The target is an HxlR family transcriptional regulator from Actinomycetes, with the sequence: METEDGTSTTPGEPGVTGDRRGDLFSPDCPTRRLLDRLGTKWTSMVVGSLADGGELRFTELRRRAPGISQKMLSTTLQNLVLDGLVARRVEDTVPPRVHYRLTELGASLEIPLSALRDWAQENMARIDDHRTRTEADREVR

The starting binder is a 91-residue minibinder: MDIYIRALREAKNDGDEDRVVDRIEDALDYYGEERADDEEFRRALLDALRDAFEYLKARGDRRALRRMREMLRGYDDERDFRELYEEVRRA

Predicted structure:
């Protein structure tokens, strides 16, 4: 049924592949920290915009993600660049121009993100209906 | 004067509306990426954008004005840029 192997009793020796990697139930797990950074709608919209548009500039990204503030976009792009999911390219014009595109790793991230967006789009009416009924029931009582 | 602001103001000197629009995008990108917290830069940018708008309007270049409008649409959550956007849209 359950296994005690690798859960709590002995950390692996150095160099041993073990359960220390990707432990989502630890608050300091690197995978959890990554998911926290990726878990915003703005990350999904930016990655999706770049997948659709290819190489885009900052102002074009703002236009493609209505409602995103300058700070949200700047922070989202900065994190994506730091994580190697977006490449920032400086075109050597006068004055310089900056372009953003997905890296190969970033393009692979769009696959699950698009699936989540599709799921949300397909199910939102059902979810909204349930929410509305639940809120109405609370207020009656 | 910041090089993006100067390049924008000088772009009309060549009589090339496409160059003016290219410098608008350059300056807006730089503002959004690097200078959004800089009030002096914002004011200088808005002044330069209004100068560019008047130039494009005087030239009657509807395509260039449409491009400028679309670029400003991304900044309509900021009051001063929204006001400029609406002026450009109405032209």
């Amino acid at each position: 049924m359950e296994t005690e192997d690798g859960t709590s009793t002995t950390p692996g020796e150095p160099g041993v592949t073990g359960d220390r990697r990707g432990d989502l139930f630890s608050p300091d797990c690197p995978t959890r920290r990554l998911l926290d950074r990726l878990g915003t709608k703005w990350t999904s919209m930016v990655v999706g915009s770049l997948a659709d548009g290819g190489e885009l500039r900052f102002t074009e990204l703002r236009r493609r993600a209505p409602g995103i503030s300058q700070k949200m976009l700047s922070t989202t792009l900065q994190n994506l660049v730091l994580d190697g999911l977006v490449a920032r390219r400086v075109e050597d014009t006068v004055p310089p121009r900056v372009h953003y595109r997905l890296t190969e790793l970033g393009a692979s991230l769009e696959i699950p993100l698009s699936a989540l967006r599709d799921w949300a789009q397909e199910n939102m009416a059902r979810i909204d209906d349930h929410r509305t009924r639940t809120e109405a029931d609370r207020e009656v009582r | 004067m910041d090089i993006y602001i100067r390049a924008l103001r000088e772009a009309k000197n060549d009589g090339d509306e496409d160059r003016v629009v290219d410098r608008i995008e350059d300056a807006l990108d730089y503002y959004g990426e690097e200078r959004a917290d800089d009030e002096e830069f914002r004011r200088a940018l808005l002044d330069a954008l209004r100068d560019a708008f008047e130039y494009l309007k005087a030239r009657g270049d509807r395509r260039a004005l449409r491009r400028m409008r679309e670029m400003l649409r991304g900044y309509d959550d900021e009051r001063d840029f929204r006001e400029l956007y609406e002026e450009v849209r109405r032209a």

The site on the target comprises helix residues F58, T59, R62, R63, Q70 and S74, strand residues R88, R97, V98 and Y100, and loop residues R57, S69, V94, P95 and P96. All structures and effects described here come from computational prediction, and no binding was measured. Each round mutates the reference, the best binder so far, and is compared with it.

Round 1 combines E33P and D77M. In binder helix 2, E33 packs against target F58, V98 and Y100, hydrogen bonds to Y100 and forms a salt bridge with R88, while loop residue D77 pairs with target R62. Predicted binding is weaker. P33 keeps only the F58 contact, and M77 has no steady partner. Lost contacts or proline's disruption of the helix could be responsible, but the two mutations cannot be separated.

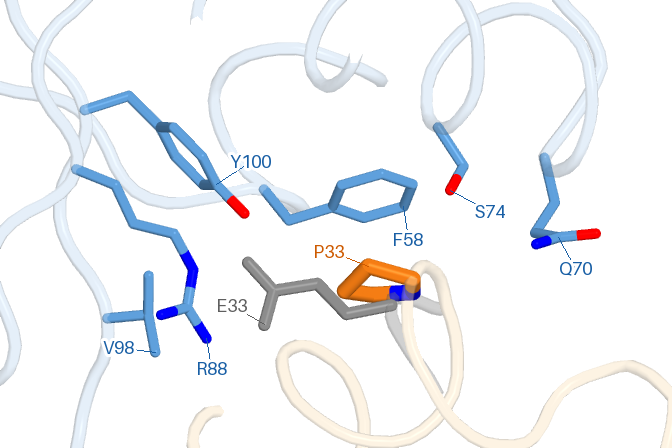
E33P near target F58, R88, V98 and Y100, with the old side chain in gray, the new one in orange and target residues in blue. Throughout, dashed lines are the polar contacts of just the one model drawn; the text goes by what most predictions agree on, which may be fewer bonds.

Round 2 makes D80E in helix 5, where D80 has no steady contact with the target. Predicted affinity is essentially unchanged. E80 also stays clear of the target, and a new salt bridge between binder D37 and target K71 brings no evident benefit.

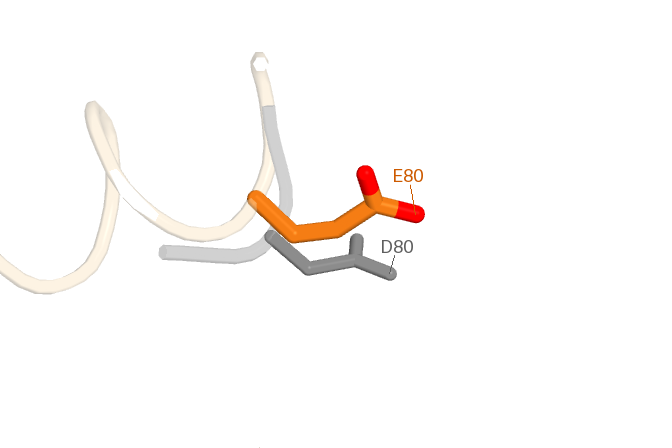
D80E, with no target residue close enough to be drawn.

Round 3 pairs A7N with D29E. A7, in helix 1, rests on target P95. D29, in helix 2, forms a salt bridge with target R57, packs against R57 and F58, and hydrogen bonds to both the backbone and side chain of T59. The predicted effect is strongly negative. The binder has no reliably modelled placement, so contacts cannot explain the result or single out either mutation.

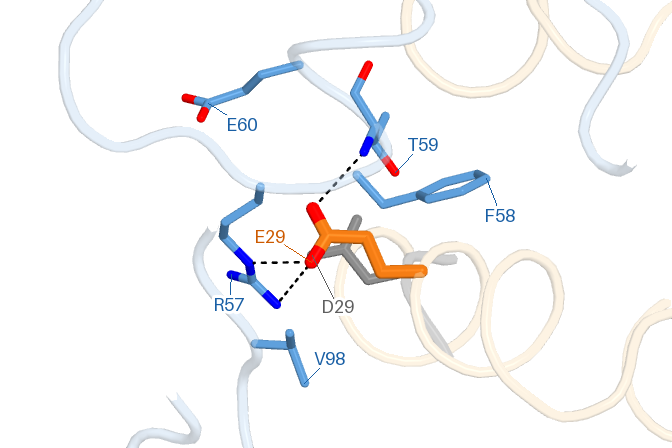
D29E with target R57, F58, T59, E60 and V98.

Round 4 introduces G32Y in helix 2, where the glycine backbone hydrogen bonds to target Q70. The mutation is predicted to be harmful. Y32 keeps that bond and adds packing against target F58 and Q70, but binder Y75 loses its hydrogen bond to target T59. The bulky ring may unsettle the neighboring fit.

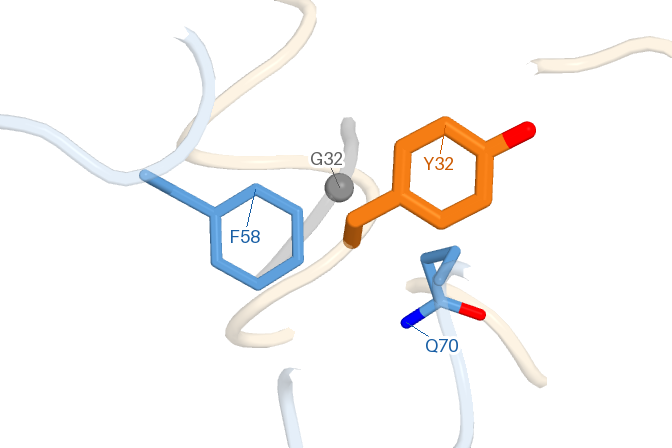
G32Y with target F58 and Q70.

Round 5 makes G74A in helix 4, at a glycine whose backbone hydrogen bonds to target R62. Predicted affinity is higher, and this design becomes the reference. A74 retains the bond and also packs against R62. The methyl group probably supplies a small contact surface while favoring the helix more than glycine does.

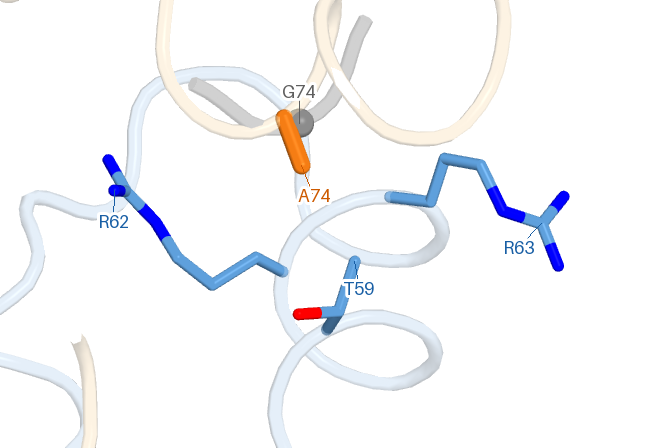
G74A with target T59, R62 and R63.

Round 6 combines Y4L and D22Q. Y4, in helix 1, lies against target P95 and P96 and hydrogen bonds to the P96 backbone, whereas D22, in helix 2, only grazes target R97. Predicted binding is much weaker. Q22 packs against R97, but L4 reaches only P95, and binder I3 and A7 both lose that proline. Helix 1 may depend on the tyrosine to hold the loop, although D22Q could contribute.

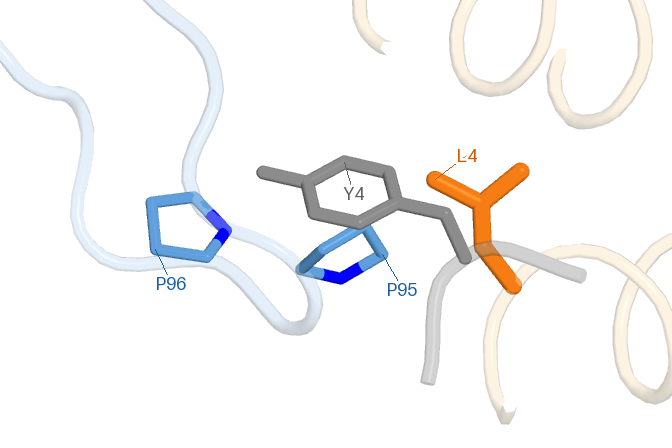
Y4L with target P95 and P96.

Round 7 applies D29E and A74D, replacing the aspartate that engages target R57, F58 and T59 and the alanine that sits against R62. The pair is predicted to be very harmful. E29 lacks the R57 salt bridge. D74 gains one with target R63 and touches T59, but no longer packs against R62. Either change could account for the loss.

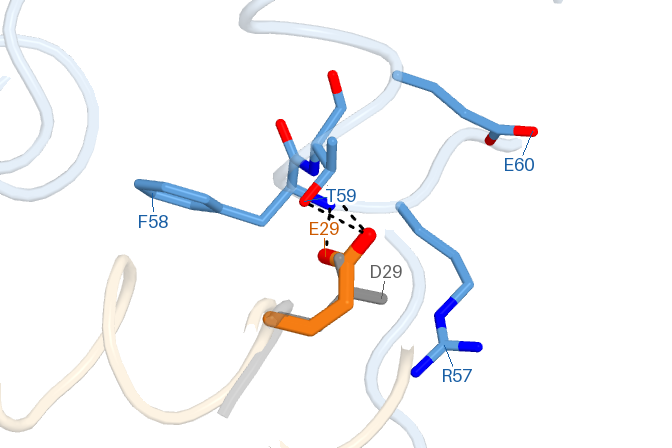
D29E with target R57, F58, T59 and E60.

Round 8 tests D29E alone, again removing the aspartate that links target R57 to T59. Predicted affinity is far lower. E29 still packs against R57, F58 and T59 and hydrogen bonds to the latter two, but the salt bridge is gone. Since the charge is the same, the extra methylene probably makes the side chain too long for this position.

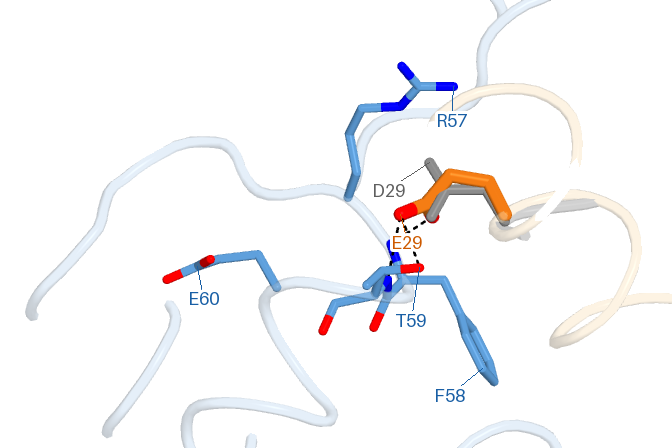
D29E beside target R57, F58, T59 and E60.

Round 9 combines Y4E and D26E. Y4 covers target P95 and P96, and D26, in helix 2, forms salt bridges with target R57 and R97 while packing against R97. The predicted effect is negative. E4 touches only P95, and E26 keeps R97 but loses R57. A carboxylate is likely a poor substitute for an aromatic ring against prolines, though the share of each mutation is unknown.

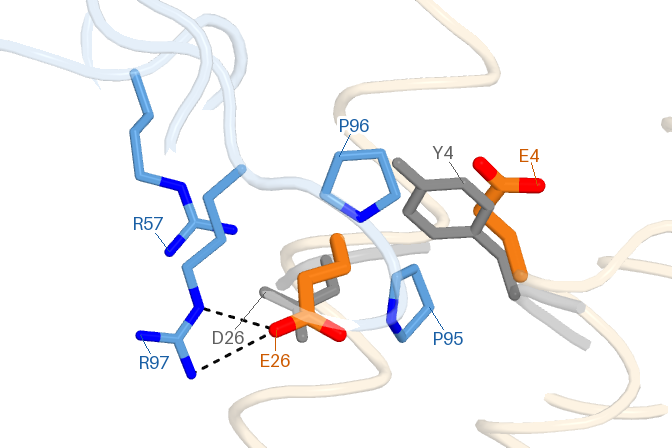
D26E and Y4E with target R57, P95, P96 and R97.

Round 10 makes D26S and D29E, altering both aspartates that pair with target R57. Predicted binding is much weaker. S26 hydrogen bonds to R57, and E29 forms a salt bridge with it but makes no hydrogen bonds to target T59. Glutamate thus fares poorly even with the salt bridge intact, suggesting that it cannot satisfy both partners as aspartate does.

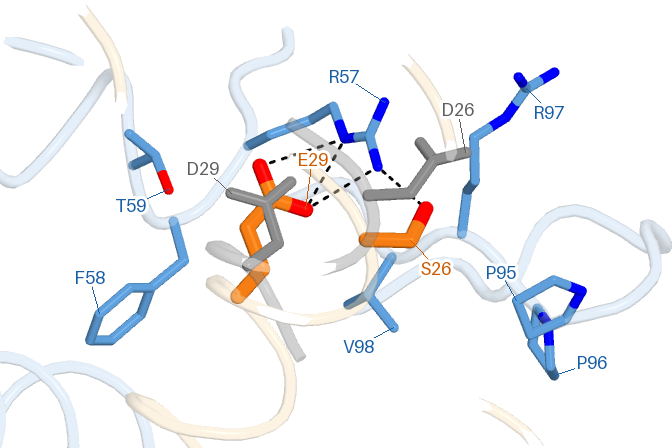
D29E and D26S with target R57, F58, T59, P95, P96, R97 and V98.

Round 11 introduces A74L, where alanine packs against target R62 and bonds to it through the backbone. The mutation is predicted to be harmless but brings no gain, so alanine stays. L74 keeps the hydrogen bond and packs against target R63 instead. The larger side chain appears simply to trade one contact for another.

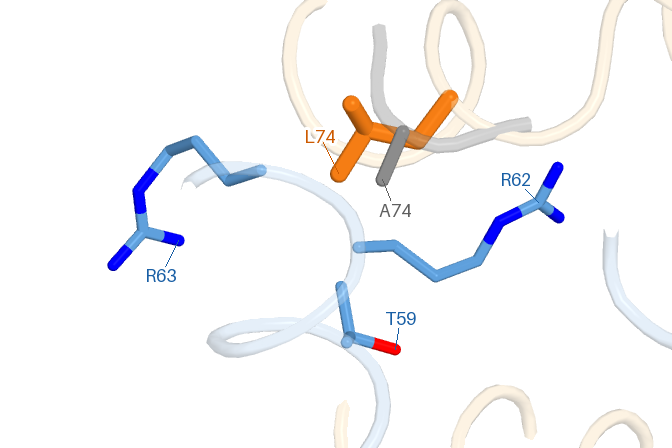
A74L with target T59, R62 and R63.

Round 12 pairs L28T in helix 2 with E70W in helix 4. The original residues only brush target T59 and R63, respectively. Predicted affinity is lower. T28 remains marginal to the interface, while W70 packs against R63 and makes a backbone hydrogen bond to it, and binder A74 loses both contacts with target R62. The tryptophan may shift helix 4, or threonine may destabilize helix 2.

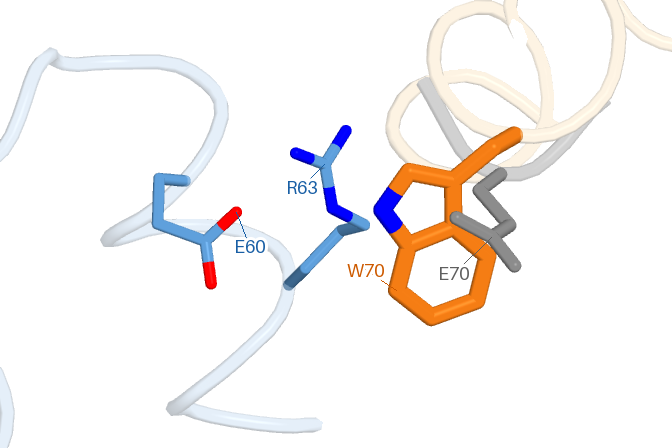
E70W with target E60 and R63.

Round 13 makes E33Q, at the glutamate that lies against target F58, V98 and Y100 and pairs with R88. The predicted effect is neutral, and the reference stands. Q33 preserves the packing and the Y100 hydrogen bond without the salt bridge. Shape and hydrogen bonding therefore seem to matter more here than charge.

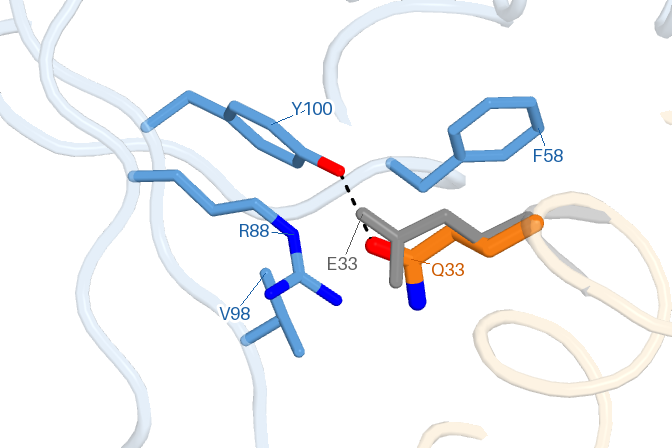
E33Q with target F58, R88, V98 and Y100.

Round 14 tests D26S alone, removing the carboxylate between target R57 and R97. Predicted binding is about the same, and the mutation is not retained. S26 hydrogen bonds to R57, while binder D22 forms salt bridges with both arginines and probably compensates. This points to D29E as the main cause of the loss in round 10.

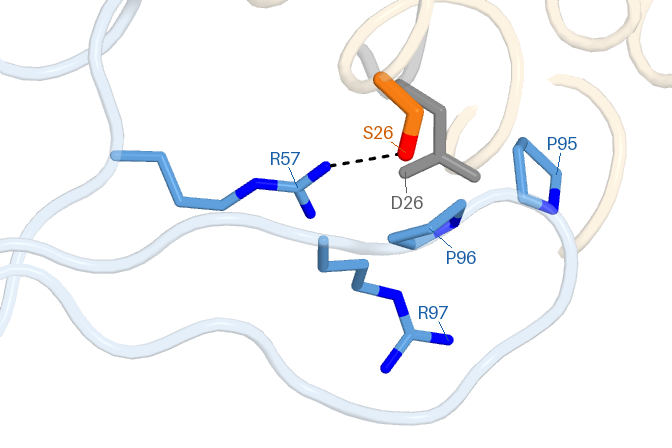
D26S with target R57, P95, P96 and R97.

Round 15 combines Y4H and D26Y, changing the tyrosine on the target's prolines and the aspartate between R57 and R97. Together they are predicted to be very harmful. H4 still packs against P95 and P96 but lacks the backbone hydrogen bond. Y26 contacts P95 and hydrogen bonds to R97, with no salt bridges. As serine is tolerated at 26, the missing bond at 4 or added bulk at 26 seems a likelier cause than lost charge alone.

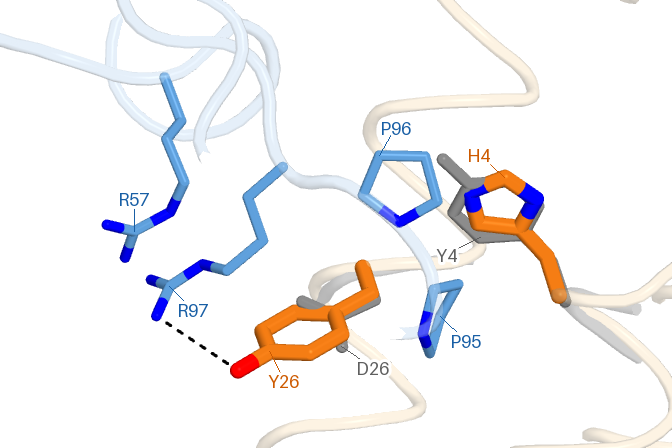
D26Y and Y4H with target R57, P95, P96 and R97.

Round 16 applies E25L and Y75W. E25, in helix 2, packs against target R57 and forms a salt bridge with it, but lies near the like-charged target E60. Y75, in helix 4, packs against target T59 and R62 and hydrogen bonds to T59. The pair is predicted to be helpful and is carried forward. L25 packs against R57 and T59, while W75 keeps the hydrogen bond and spans F58, R62 and Q70. Broader packing and relief of charge repulsion are plausible reasons, but neither mutation is tested alone.

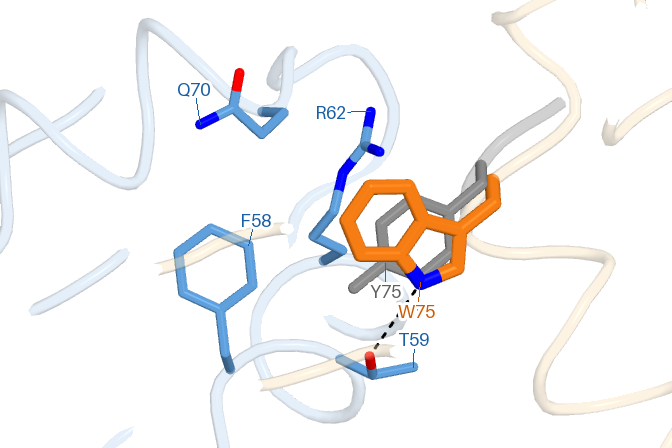
Y75W with target F58, T59, R62 and Q70.

The best design carries G74A, E25L and Y75W, and has a confidently modelled interface and much higher predicted affinity than the starting binder. Its sequence is: MDIYIRALREAKNDGDEDRVVDRILDALDYYGEERADDEEFRRALLDALRDAFEYLKARGDRRALRRMREMLRAWDDERDFRELYEEVRRA

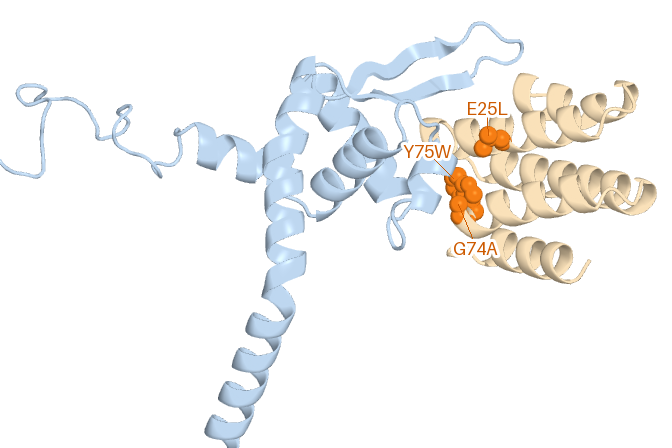
The final complex, with the target in pale blue, the binder in pale orange and side chains that differ from the start as orange spheres.

Against this target, the predictions most clearly favor aspartate at binder position 29, where it links target R57 and T59. Every design with glutamate there fares far worse. They also favor tyrosine at 4, covering target P95 and P96 and bonding to the loop backbone, although its replacements are only tested alongside other mutations. Position 33 suits glutamate or glutamine, which can lie against target F58, V98 and Y100 and hydrogen bond to Y100. Position 26 accepts aspartate or serine, the latter apparently with support from binder D22.

The predicted gains come with nonpolar packing around the target's R57 to R63 segment: alanine at 74, where leucine does as well, and leucine at 25 together with tryptophan at 75. Added bulk is not favored everywhere, as tyrosine at 32 lowers predicted affinity. Proline at 33, tyrosine at 26 and tryptophan at 70 appear only in unfavorable pairs and warrant caution.